User: How does this 64-residue minibinder sit on its target, a bacterial muconolactone isomerase domain-containing protein?

Target: MTDQSPASAGRASAFPPVPTTKVLAIARLLAPLTPEQRKTILSEEVPDTVRLFLAGKIDQWWSQQNGNGPVFLMNVTSVAEALALLSALPLGQNGLMEFDFLELGPLRPLHLLLSQGWAKEG

Starting design: SKEELLDELYELIEEGTEESLDEAADILFDYLFGGVDEPIEFTAEELENIVNAYEEKKEKRKNQ

Computed backbone of the complex, before any changes:
């Protein structure tokens, strides 16, 4: 699949849009988990999330210091794929956690570094 | 330290009670997602081994 939508890069840019190679998923825990919810949900949430990591779908993960839950850097190329994986987890299935998504790709100025010659021979 | 954390997790899993397994899951959740100031980097092998051990003990409890 090589189709990129050039219309999605509506800003004036002198270089081509970069592909989406990862998706950042920022959790919003909708309410603090009760002790009962921690007991019944985390017993499946933890192994299910680790299985996503071992399958290569989660690249890195962090907690937010504000208590809203994890941030996942996901090895997927679309928000739809990220949402499908995360909404299948128990916290999502129970309507307790939602995510905001950012599509990410290679840093746009990097090709400028190669073409402008400032990366000199070592 | 990671070694101390792994030892604690495996001791809880080996005990195998409902309460010890819940505690192991809670501790692992906090280190994986809880934003501790001293992050622990688990290897894929360490995570797989911990989760396999945990799930095996949970399955044995269900089979009584």
């Amino acid at each position: 699949m090589t189709d990129q939508s050039p219309a999605s890069a509506g800003r004036a840019s002198a270089f081509p849009p970069v592909p989406t190679t990862k998706v950042l998923a920022i959790a919003r825990l909708l309410a603090p988990l009760t002790p009962e919810q921690r007991k019944t949900i985390l017993s499946e949430e933890v192994p299910d999330t680790v299985r996503l990591f071992l399958a290569g779908k989660i690249d890195q993960w962090w907690s937010q210091q504000n208590g809203n839950g994890p941030v996942f850097l996901m090895n997927v190329t679309s928000v739809a794929e990220a949402l499908a994986l995360l909404s299948a987890l128990p916290l999502g299935q129970n309507g307790l956690m939602e995510f905001d998504f950012l599509e990410l790709g290679p840093l746009r100025p990097l090709h400028l570094l190669l073409s402008q010659g400032w990366a000199k021979e070592g | 330290s990671k070694e101390e954390l792994l030892d604690e997790l495996y001791e809880l899993i080996e005990e195998g009670t409902e309460e010890s397994l819940d505690e192991a899951a809670d501790i692992l959740f906090d280190y994986l997602f809880g934003g501790v100031d001293e992050p622990i980097e688990f290897t894929a092998e360490e995570l797989e081994n911990i989760v396999n051990a945990y799930e095996e003990k949970k399955e044995k409890r269900k089979n009584q």

Model: The helical binder has no reliable pose on the target. All structures and binding effects here are computed, not measured.

User: Is L32V, in the binder's second helix, predicted to bind tighter or looser?

Model: L32 has no assignable contacts. The variant is predicted to be looser, and with the pose still unsettled, the reason is unclear.

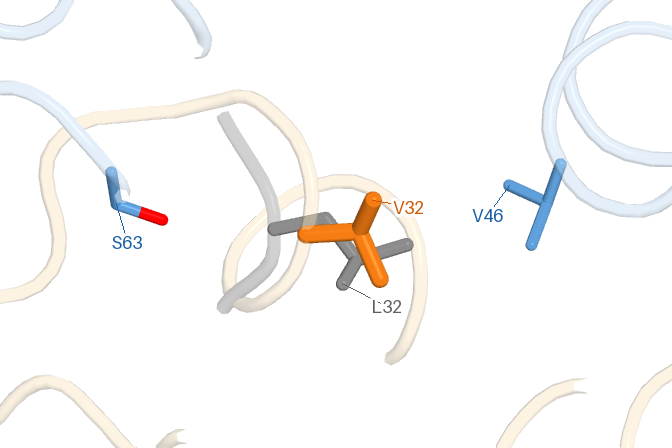
L32V near target V46 and S63, with the old binder overlaid on the new pose (old side chain gray, new orange, target residues blue). Dashes in these pictures mark polar contacts in a single prediction; some don't hold up in repeat predictions, and the text doesn't count them.

User: Does E55I, in the third helix, improve affinity?

Model: E55 has no known partner either. Predicted affinity drops. The swap removes a charge, but no dependable pose emerges to explain the loss.

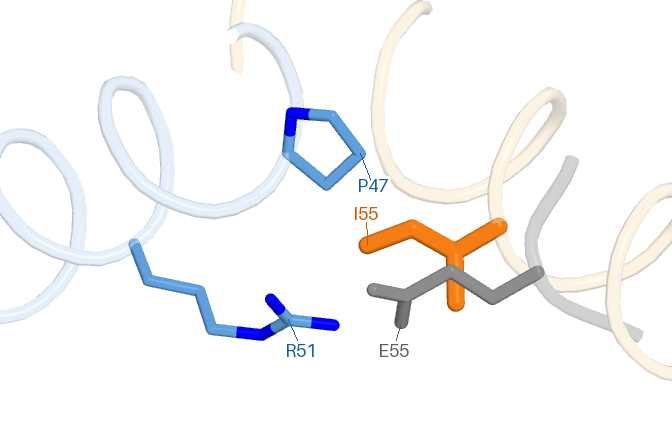
E55I with target P47 and R51.

User: Does L32F favor or disfavor binding?

Model: Replacing the same unplaced leucine with a ring is predicted to disfavor binding, and the placement stays uncertain. Neither a smaller nor a larger nonpolar residue helps.

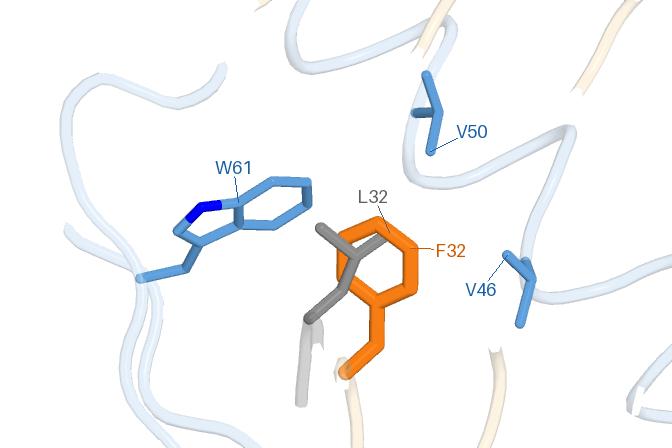
L32F with target V46, V50 and W61.

User: Should I prioritize D37Q?

Model: D37 is a loop residue without established contacts. There is no particular reason to: predicted binding is about unchanged, and the pose remains unresolved.

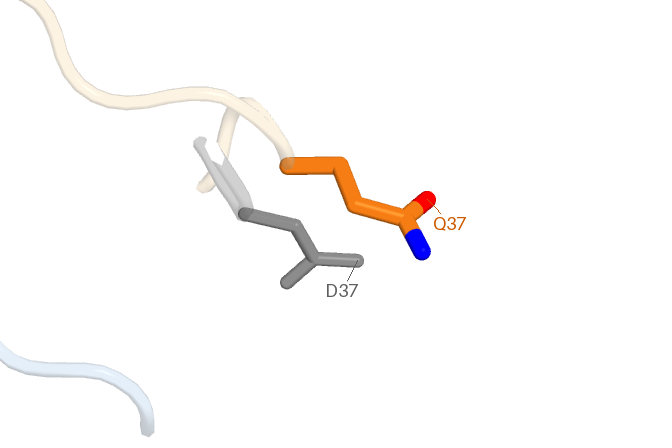
D37Q, with the old binder overlaid on the new pose and no target residue close enough to draw.

User: How would you classify A44Y?

Model: Binder A44, in the third helix, has no defined partner. The substitution is predicted to be roughly neutral, and the added ring does not settle the pose.

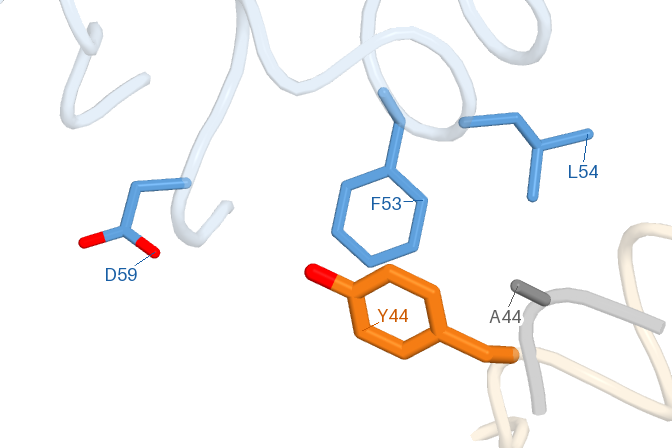
A44Y with target F53, L54 and D59.

User: Is E55Q tighter or looser than the starting design?

Model: E55's contacts are still unknown. The prediction is looser, again without a trustworthy pose. Glutamine keeps the size and, like isoleucine, drops the charge, so the charge may matter.

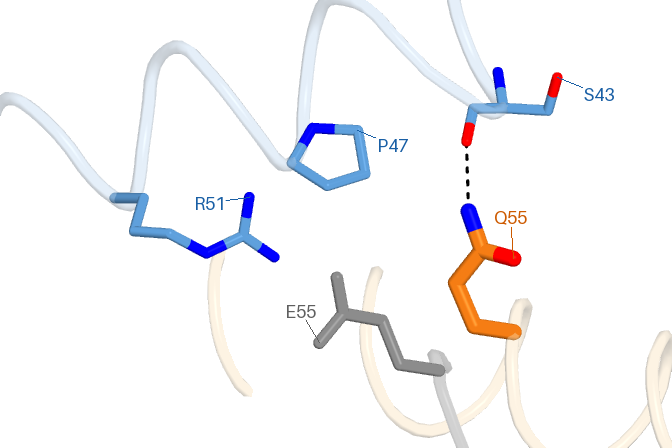
E55Q with target S43, P47 and R51.

User: Does A25P improve affinity?

Model: A25, in the second helix, has no identifiable contacts. Predicted affinity improves greatly, and this variant becomes the incumbent. A clear pose appears, with P25 against target L42, S43 and V46. Proline often disrupts helices, but here its compact, rigid ring may fit the largely nonpolar patch and fix the binder's position.

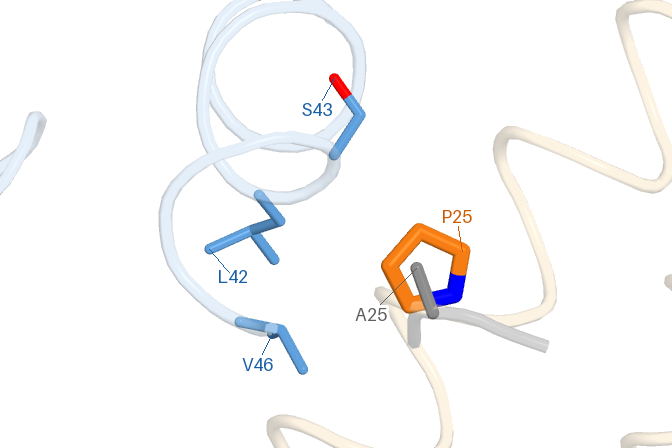
A25P with target L42, S43 and V46.

User: Does L32R favor binding in that background?

Model: L32 now rests against target W61. Arginine is predicted to disfavor binding strongly. It still reaches W61, but binder F29 loses target L91, and binder F33 loses target T49 and F72. A long, charged side chain probably unsettles this nonpolar cluster.

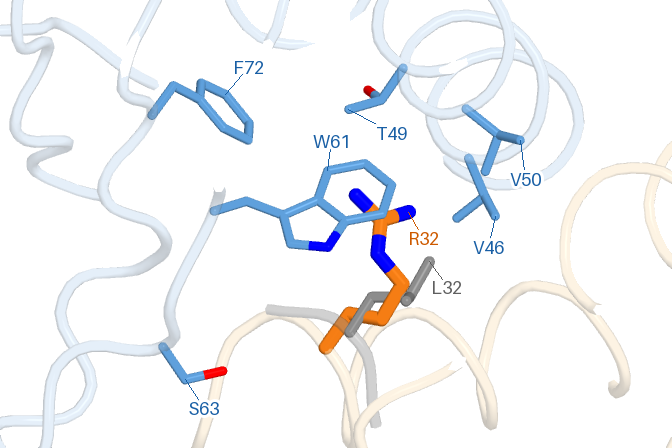
L32R with target V46, T49, V50, W61, S63 and F72.

User: Should I prioritize D22I?

Model: D22, in the second helix, lies against target K39. Yes, predicted binding rises, and D22I joins A25P in the incumbent. I22 touches the same lysine. The aspartate had no salt bridge to lose, and isoleucine may suit lysine's hydrocarbon stem better.

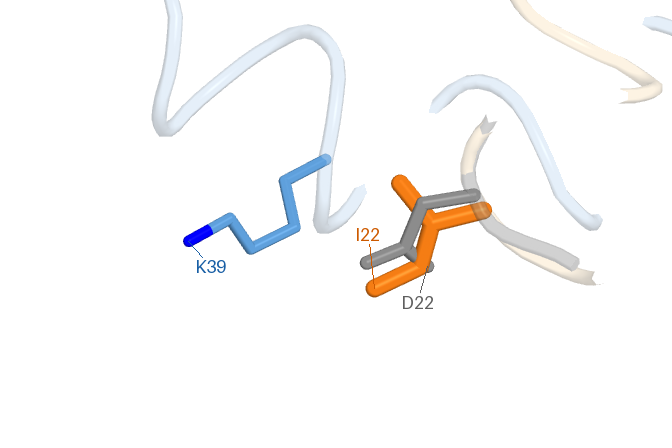
D22I with target K39.

User: How would you classify G35F?

Model: G35, in the loop after the second helix, only grazes target S63. The substitution is predicted to enhance affinity and is carried forward. F35 meets target L29, N68 and G69. Binder F33 trades target W61 and F72 for E45 and M97, while binder A44 gains target F53. The ring likely covers surface that glycine cannot reach, though the rearrangement may also contribute.

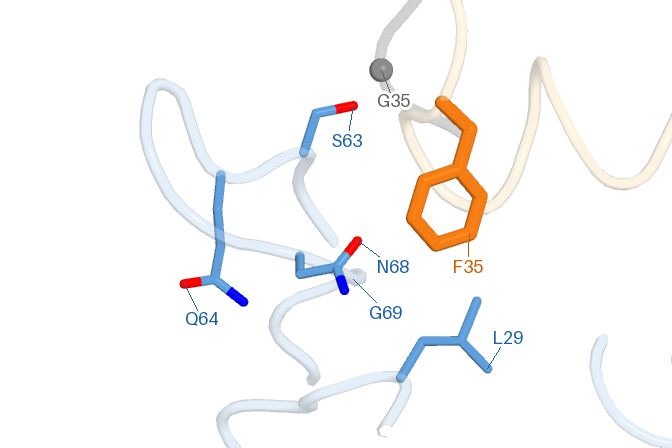
G35F with target L29, S63, Q64, N68 and G69.

User: Is K58I tighter or looser than the incumbent?

Model: K58, in the third helix, hydrogen-bonds to the backbone of target S43 and forms a salt bridge with target E44. Predicted affinity is about level, so the incumbent stays. I58 makes no lasting contact, which suggests those polar links add little, perhaps because water competes for them.

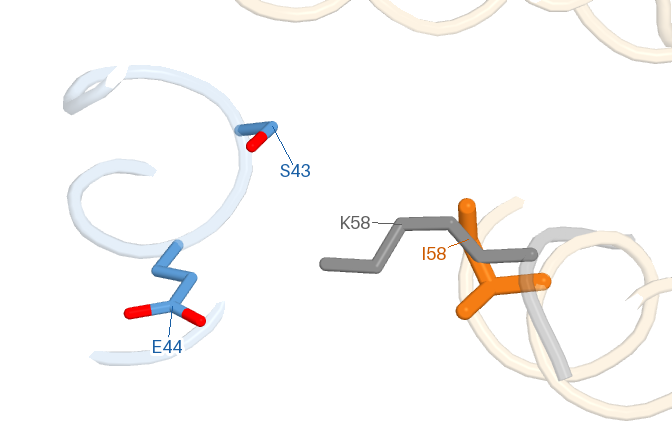
K58I with target S43 and E44.

User: Does E48L improve affinity?

Model: Binder E48, in the third helix, leans on target L54. No, predicted affinity drops, and the substitution is left out. Leucine touches the same residue, so the contacts do not explain the loss.

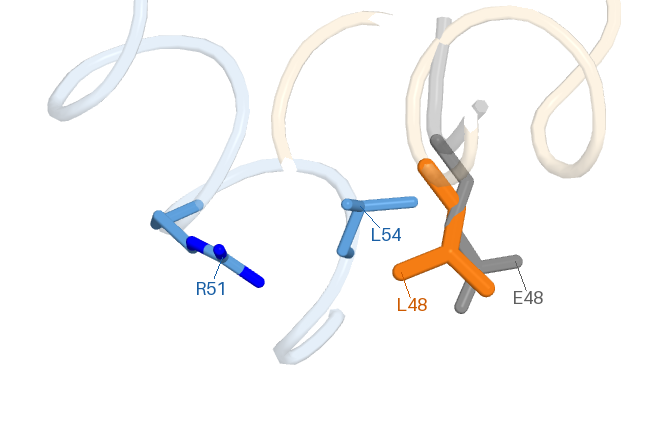
E48L with target R51 and L54.

User: Does F29Y favor or disfavor binding?

Model: Binder F29, in the second helix, nestles among target L33, L42, V46 and L91. Tyrosine is predicted to disfavor binding and is not kept. It loses target L33, while binder F33 loses target E45 and M97, and F35 loses target L29. New backbone hydrogen bonds from binder F33 and G34 to target S63 apparently cannot compensate. The hydroxyl probably fits this greasy pocket poorly.

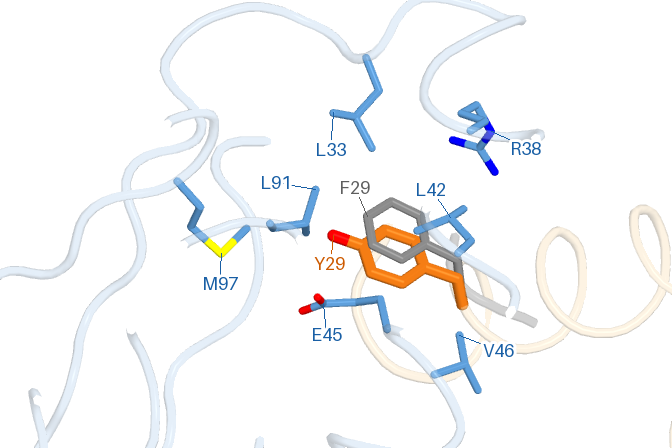
F29Y with target L33, R38, L42, E45, V46, L91 and M97.

User: Should I prioritize F29M?

Model: It replaces the same ring in that pocket. No, predicted binding falls sharply. Methionine retains only target L42 and V46. Binder D26 loses its backbone hydrogen bond with target R38, and binder F33 again loses target E45 and M97. A slim, flexible chain seems unable to fill the space as the ring does.

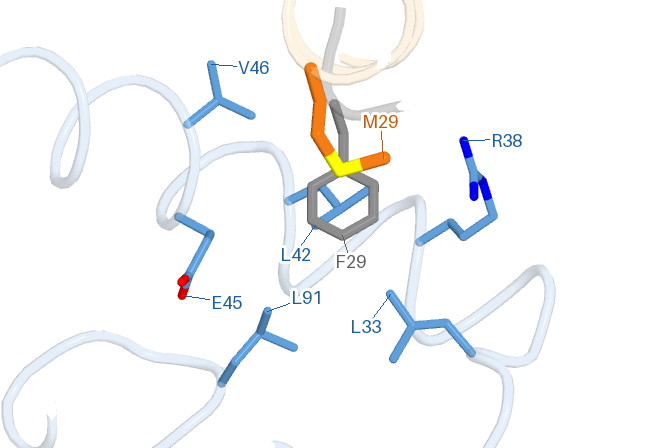
F29M with target L33, R38, L42, E45, V46 and L91.

User: How would you classify L32S?

Model: The incumbent's L32 sits on target W61. Serine is predicted to reduce affinity severely. It merely brushes target S63, and binder F33 moves onto W61, leaving target E45. Binder F29 loses target L33, and D26 loses its backbone bond with target R38, despite some new contacts elsewhere. Taken with valine, phenylalanine and arginine, this suggests the position needs leucine's shape as well as its nonpolar character.

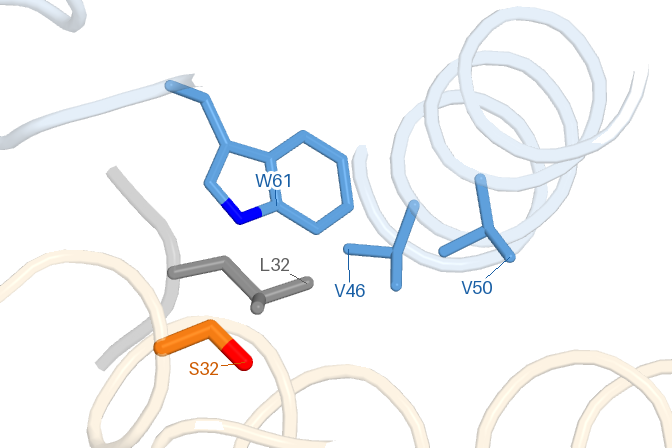
L32S with target V46, V50 and W61.

User: Is F29W tighter or looser than the incumbent?

Model: Binder F29 contacts target L33, L42, V46 and L91. Tryptophan is predicted to be looser, so phenylalanine stays. W29 adds target E45 and M97 but gives up L33. Binder F33 shifts from those two new partners to target W61 and F72, and F35 loses target L29. The bigger ring appears to displace its neighbors, so touching more residues need not help.

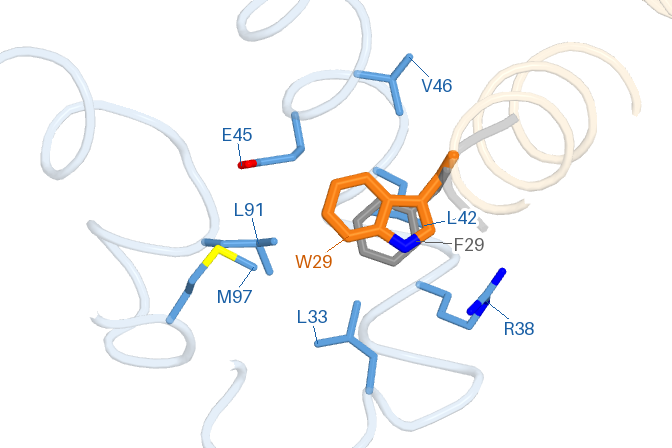
F29W with target L33, R38, L42, E45, V46, L91 and M97.

User: Which design is best overall?

Model: The one combining A25P, D22I and G35F. It has a confidently modelled interface and is predicted to bind far better than the start.

Final design: SKEELLDELYELIEEGTEESLIEAPDILFDYLFGFVDEPIEFTAEELENIVNAYEEKKEKRKNQ

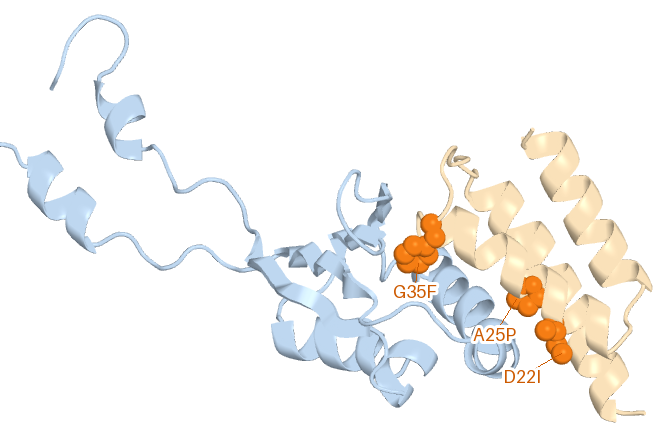
The final complex, with the target pale blue, the binder pale orange and side chains that differ from the start as orange spheres.

User: What does this target want from a binder?

Model: The predictions favor closely fitted nonpolar side chains along the second helix and the following loop. They prefer proline at 25 against target L42, S43 and V46, phenylalanine at 29 in the target's leucine-rich pocket, and leucine at 32 on target W61. Isoleucine at 22 and phenylalanine at 35 extend that surface. Binder F33 and the salt bridges from D26 and D30 to target R38 also belong to the interface, though their importance is untested.

The third helix lies along target P47, V50, F53 and L54. There the predictions favor keeping glutamate at 48 and at 55, which pairs with target R51 in the final model, while K58 looks dispensable.

They disfavor resizing or adding polarity at binder positions 29 and 32, and they give no support to adding nonpolar residues indiscriminately: replacing either of those glutamates with one lowers predicted binding.